User: A binder has to pay for stripping water from its target's polar groups while finding nonpolar surface to bury. How does a 63-residue minibinder manage that on the bacteriophage CI repressor from Betaproteobacteria?

The target, possibly one domain of the protein: MRNMPYANFKVSTADLIFAISTKPESELAEILGTNPRQINKWQTGLEPIPRSIYLLARFYVNGIVPFGEWKDWTLAEQSIIPPHGNKKACARMEEVLFIDHYRKDRMLCNSQYTLIESLIKQRNFYKNQCGLEAKYGLMLATVFREKDPPTPMTQSY

The starting binder: SAHHARVLQFYLARIEADPDLSPAKARQLARDIREVIDRYPGGDEPDLRRVRARAERLMRKYQ

Here is the predicted structure of the unmutated complex.
Amino acid sequence: MRNMPYANFKVSTADLIFAISTKPESELAEILGTNPRQINKWQTGLEPIPRSIYLLARFYVNGIVPFGEWKDWTLAEQSIIPPHGNKKACARMEEVLFIDHYRKDRMLCNSQYTLIESLIKQRNFYKNQCGLEAKYGLMLATVFREKDPPTPMTQSY
Amino acid sequence: SAHHARVLQFYLARIEADPDLSPAKARQLARDIREVIDRYPGGDEPDLRRVRARAERLMRKYQ
């Protein structure tokens, strides 16, 4: 009963403990705008944790966003951690800052895929043409004694 | 970290020492402490692993 954090609003005990246990009392007091004695009262269950203090701690102490579409995302020192992902699944700040480069790379990859498809179609077309020309060339060689194998010009580039 | 582990060890010690705490409540509090460790990015640190193990032992003690 005593010696555990509690509140008069709906919240899990795990969330309360996490909000006030991750940093030393002096650091918490500075962030939360209070003193270490008050922090100790909340940590030991002598007083209920106010909702305003809980939300402040959740956001400013632990970096957990309390609002919007970003709710429950964690803003760590150099990364953004989604609430439903693996703890290792995060985006680094430098990756976010260079998102335009990643988007350009994706556009380049899409363009290269399109080019590759076009080149495959072109290669298949000329492969078929060379097969037909070799077939006719072989027929002509047997009739007229031609000895050159066909050398398609498009294969040399 | 070491500080986080020390605070959580303090809570586990108080759960074990509190004569007025029902077995069901003690088990739930120990589970809550395990959950805190599982949410913490550095939860794999040796100090926090030891706290996690202690919390699990406490949960079994108060089944």
């Amino acid at each position: 009963m005593r010696n555990m954090p509690y509140a008069n609003f709906k919240v899990s005990t795990a969330d309360l403990i996490f909000a006030i246990s991750t940093k030393p009392e002096s650091e918490l007091a500075e962030i939360l705008g209070t003193n270490p004695r008050q922090i100790n009262k909340w940590q030991t269950g002598l007083e209920p944790i106010p909702r305003s203090i809980y939300l402040l701690a959740r956001f400013y102490v632990n970096g957990i966003v309390p609002f919007g579409e970003w709710k429950d995302w964690t803003l760590a020192e150099q990364s953004i951690i989604p609430p439903h992902g693996n703890k290792k699944a995060c985006a680094r700040m430098e990756e976010v800052l260079f998102i335009d480069h990643y988007r350009k790379d994706r556009m380049l990859c899409n363009s290269q895929y399109t080019l590759i498809e076009s080149l495959i179609k072109q290669r298949n077309f000329y492969k078929n043409q060379c097969g037909l020309e070799a077939k006719y060339g072989l027929m002509l060689a047997t009739v007229f004694r031609e000895k050159d194998p066909p050398t398609p010009m498009t294969q040399s580039y | 970290s070491a500080h986080h582990a020390r605070v959580l060890q303090f809570y586990l010690a108080r759960i074990e020492a509190d004569p007025d705490l029902s077995p069901a409540k003690a088990r739930q509090l120990a589970r809550d402490i395990r959950e805190v460790i599982d949410r913490y990015p550095g939860g794999d640190e040796p100090d926090l692993r030891r706290v996690r193990a202690r919390a699990e032992r406490l949960m079994r003690k108060y089944q």

Model: Mutations to the binder probe that, with each mutant compared against the incumbent, the best design so far. All structures and outcomes here are model predictions, and experiments might show something different.

User: What does V36Q do, in helix 2?

Model: It is inferior by the score. Neither the starting binder nor this mutant is placed reliably on the target, so contacts cannot explain the result.

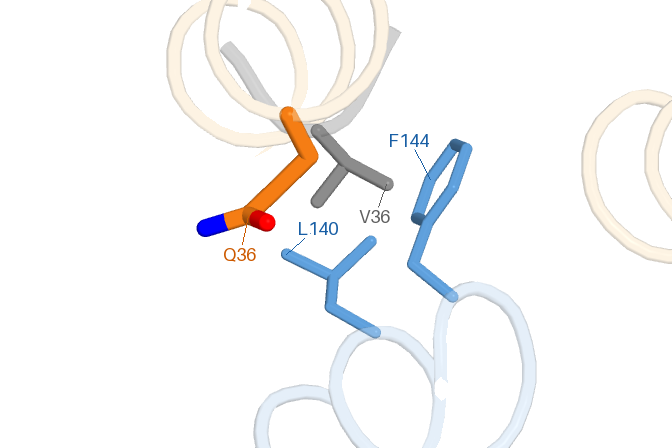
V36Q near target L140 and F144, with the old binder overlaid on the new pose (old side chain gray, new orange, target blue). Here and below, any dashes link polar atoms that lie close in one sampled model; the text counts only contacts that most of the models share.

User: And Y11F, in helix 1?

Model: By the score, this mutant is inferior. It removes the tyrosine hydroxyl, but the docking stays uncertain, so no partner for that group can be identified.

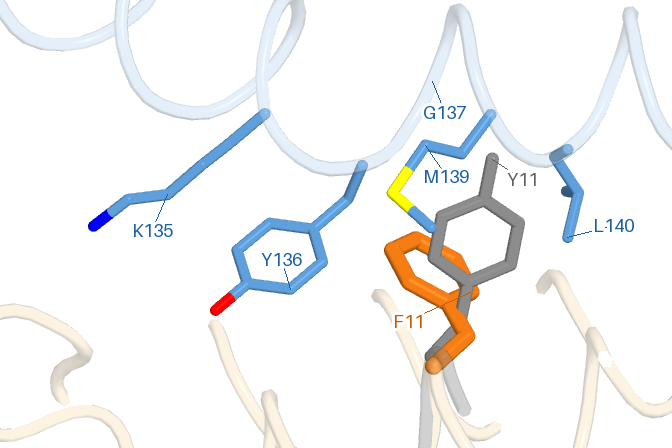
Y11F with target K135, Y136, G137, M139 and L140, the old binder overlaid on the new pose.

User: How about H4D, in the same helix?

Model: The score rates it inferior. A short acid replaces the histidine ring, and the binder still has no dependable position.

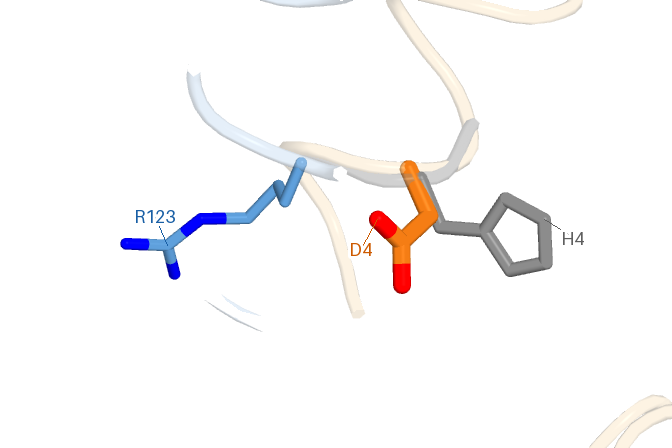
H4D beside target R123, the old binder overlaid on the new pose.

User: What about Y11D?

Model: That is also inferior by the score. Trading the aromatic ring for a carboxylate leaves the placement unresolved.

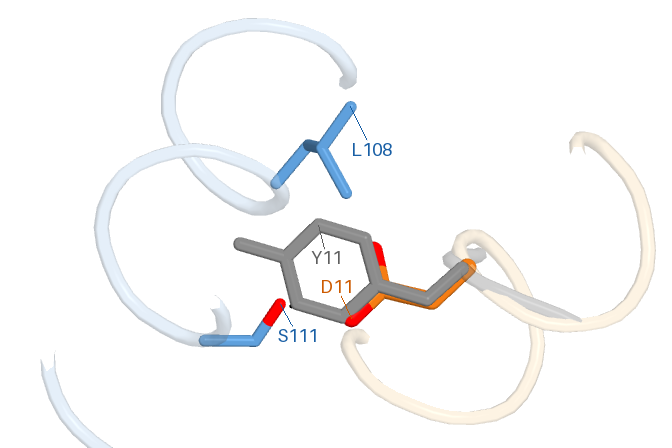
Y11D near target L108 and S111, the old binder overlaid on the new pose.

User: And L8F, also in helix 1?

Model: It comes out inferior by the score. The larger nonpolar side chain yields no trustworthy interface, and the starting design remains the incumbent.

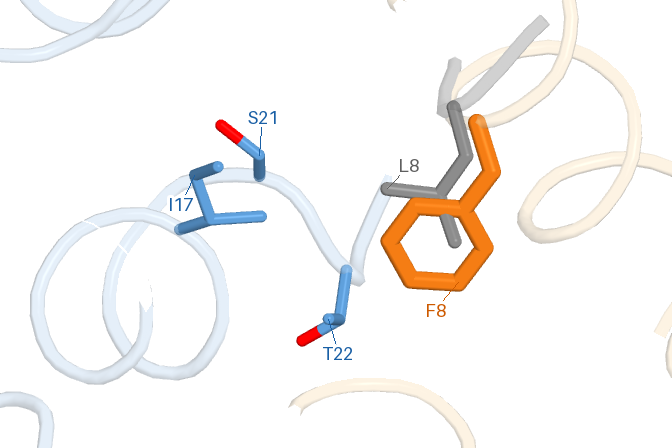
L8F with target I17, S21 and T22.

User: What happens with V7K, next door?

Model: This mutant is superior by the score and becomes the incumbent. With valine there was no settled pose; now the binder's K7 forms a salt bridge with target E25 and a hydrogen bond to target Q43. Lysine's long reach and positive tip probably anchor helix 1 in a way valine cannot.

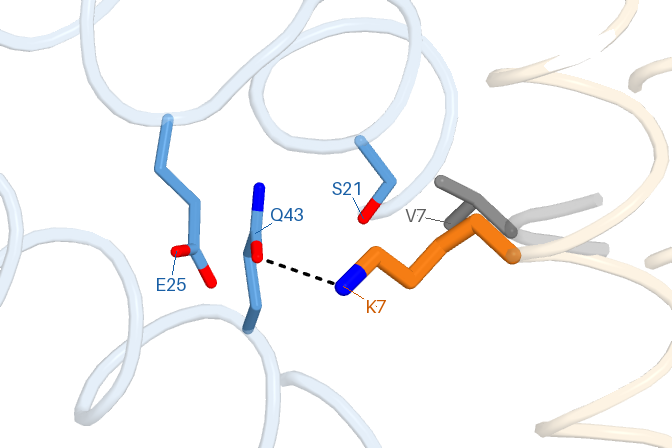
V7K with target S21, E25 and Q43.

User: How does V36Q fare with K7 in place?

Model: It is far inferior by the score. The incumbent's V36 rests against target A14, I17 and F18, whereas the mutant loses its defined pose. In this arrangement, a polar amide seems a poor match for that nonpolar patch.

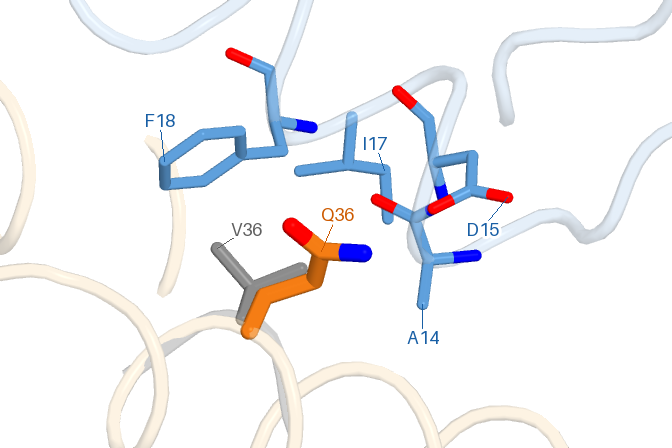
V36Q laid onto the earlier pose, with target A14, D15, I17 and F18.

User: And K7D?

Model: By the score it is far inferior. The lysine's links to target E25 and Q43 go, along with any reliable docking. Aspartate is shorter and would face E25 with a like charge, which supports the idea that this spot wants a long, positive side chain.

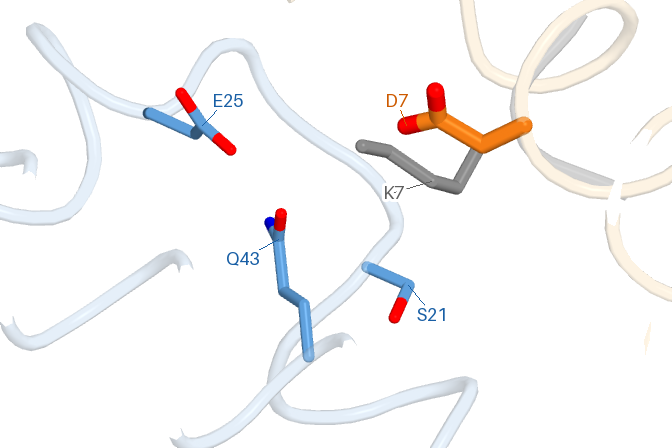
K7D laid onto the earlier pose, with target S21, E25 and Q43.

User: What does H4F do?

Model: The score finds it superior, and it is carried forward. The binder's H4 touched target T22, while F4 lies against both S21 and T22. A larger, less polar ring plausibly covers this surface better. Elsewhere, binder Y40 gains contact with T22, and binder V36 loses contact with target F18.

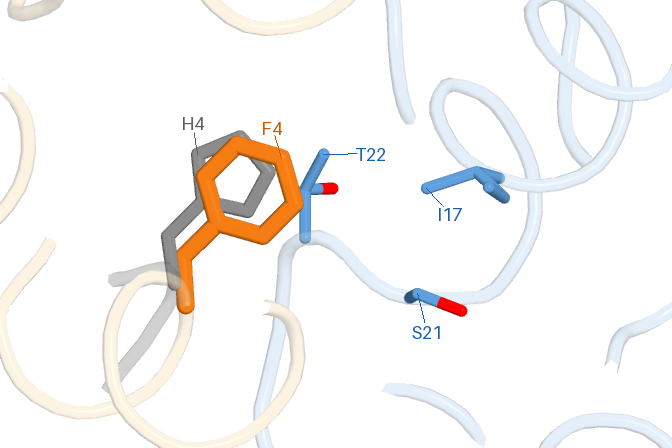
H4F with target I17, S21 and T22.

User: How about Y11E?

Model: This mutant is far inferior by the score. The incumbent's Y11 nestles against target M4, P5, I17 and S21, and hydrogen-bonds to S21 and the Q43 backbone. With glutamate, the pose becomes uncertain. A charged side chain probably cannot replace the ring among these largely nonpolar neighbours.

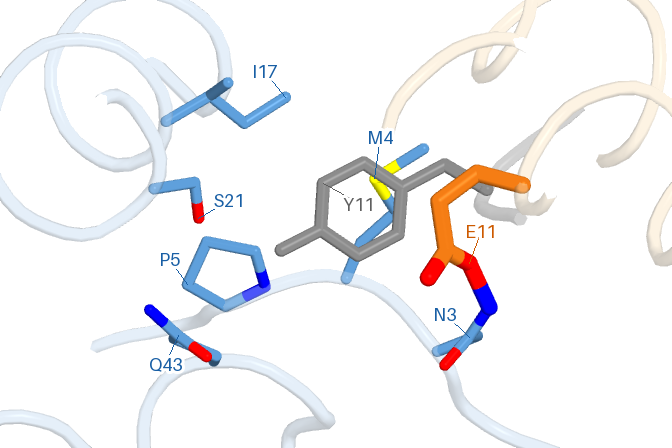
Y11E with target N3, M4, P5, I17, S21 and Q43.

User: And its neighbour, F10Q?

Model: It is about level by the score, so the incumbent stands. F10 only grazes target N3, and Q10 makes no lasting contact, suggesting a peripheral position. Binder R14 gains contacts with target N3 and T44, and binder I15 with target M4, to no net benefit.

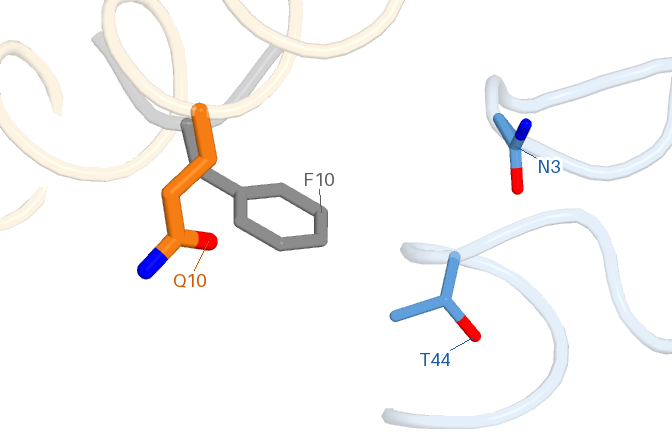
F10Q with target N3 and T44.

User: What does V36Q do now that F4 is present?

Model: Here it is superior by the score and joins the incumbent. V36 sat against target A14 and I17; the pose shifts, and Q36 hydrogen-bonds to target D15 while leaning on F18. Binder F4, K7 and I15 gain contacts with target F18, S21 and M4, respectively. Binder Y11 lets go of S21, and binder E35 of A14.

Only H4F separates this background from the one where V36Q was far inferior. Perhaps F4 steadies the binder enough for it to shift and give the amide a polar partner.

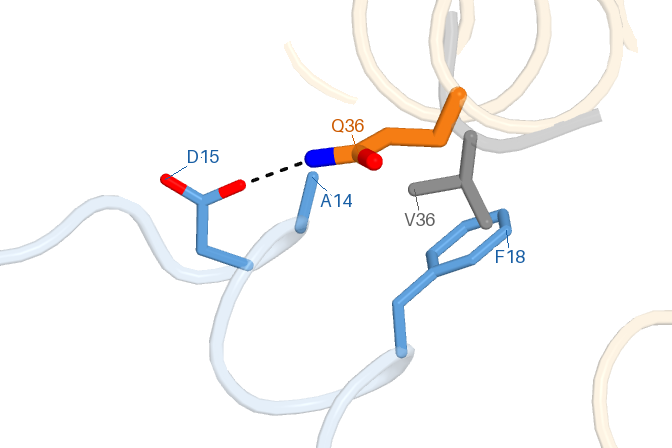
V36Q with target A14, D15 and F18, the old binder overlaid on the new pose.

User: What about R39K, further along helix 2?

Model: The score is essentially unchanged, and the mutation is not kept. R39 brushes target P83, while K39 has no persistent partner, though binder I37 gains contact with target F18. The charge is conserved, and the choice of base seems to matter little.

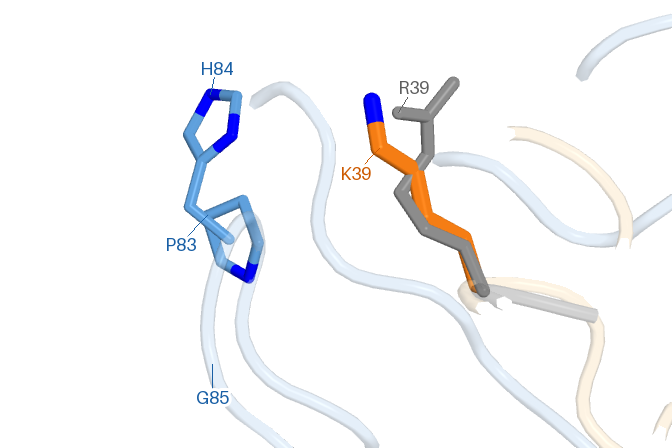
R39K with target P83, H84 and G85.

User: And D18Q, in the loop after helix 1?

Model: It roughly ties by the score, so D18 stays. The aspartate skims target M1 and R2; glutamine contacts both more fully and hydrogen-bonds to the R2 backbone. Binder I15 loses target M4, however, which may offset the gain.

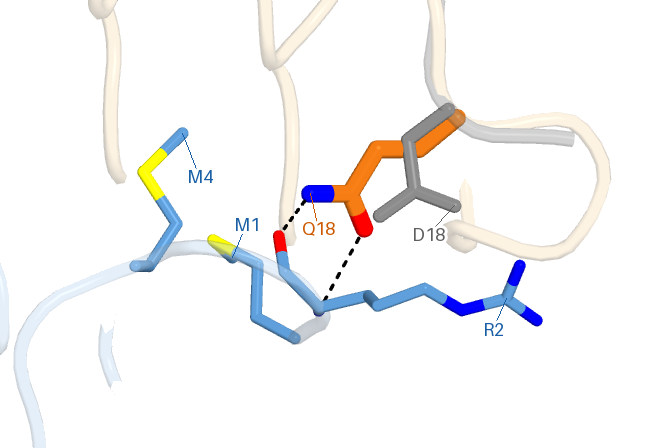
D18Q with target M1, R2 and M4.

User: What does I37V do, in helix 2?

Model: It is far inferior by the score. I37 has only slight contact with target F18, and V37 has no steady contact, a change too small to explain the result. The missing carbon might matter for the binder's own core.

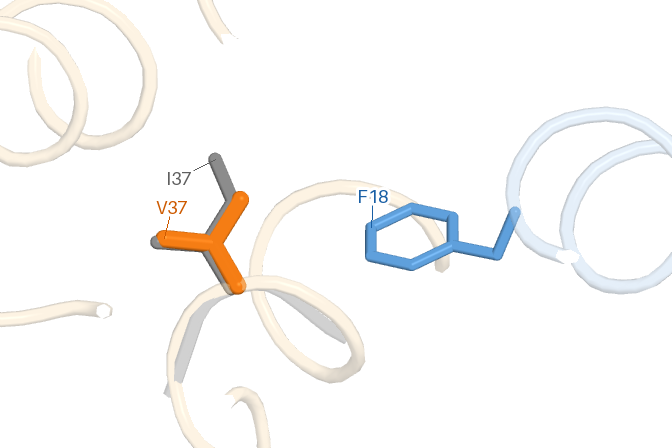
I37V beside target F18.

User: And R14Q, in helix 1?

Model: By the score it is superior, making it the incumbent. Both arginine and glutamine touch and hydrogen-bond to target N3, so the direct contacts do not explain the gain. Binder D18 and P19 pick up target R2, while binder I15 loses target M4. Removing a positive charge near R2 may let the loop approach.

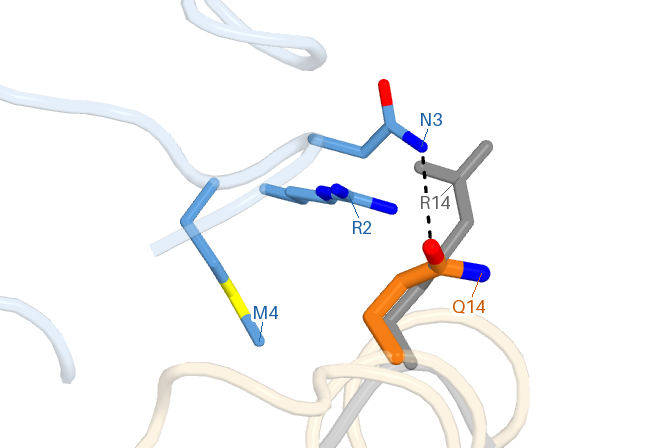
R14Q with target R2, N3 and M4.

User: Which design is best overall?

Model: The one carrying H4F, V7K, R14Q and V36Q, which is far superior to the start by the score and has a confidently predicted interface.

Its sequence: SAHFARKLQFYLAQIEADPDLSPAKARQLARDIREQIDRYPGGDEPDLRRVRARAERLMRKYQ

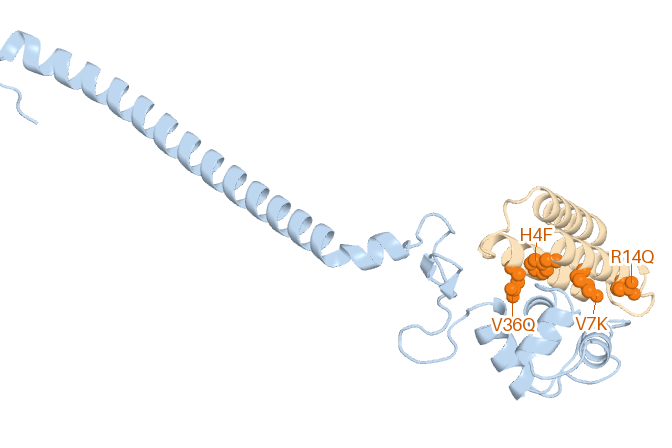
The final complex, with the target pale blue, the binder pale orange and the side chains that differ from the start as orange spheres.

User: So what does this target want from a binder?

Model: On binder helix 1, the predictions favor a nonpolar ring at position 4 against target F18, S21 and T22, and lysine at 7 for E25 and Q43. They also favor tyrosine at 11 against target M4, P5 and I17, and a neutral amide at 14 beside N3. On helix 2, they favor keeping isoleucine at 37, and glutamine at 36 for target D15, though only with F4 present.

The modelled interface also has binder L8 against target F18, binder L29 against target M1, M4, T13 and A14, and a salt bridge from binder D44 to target K87, though these contacts were not tested by mutating the docked binder. Positions 10, 18 and 39 tolerate the substitutions tried. The predictions argue against acids at 4, 7 or 11, and against shortening the side chain at 37.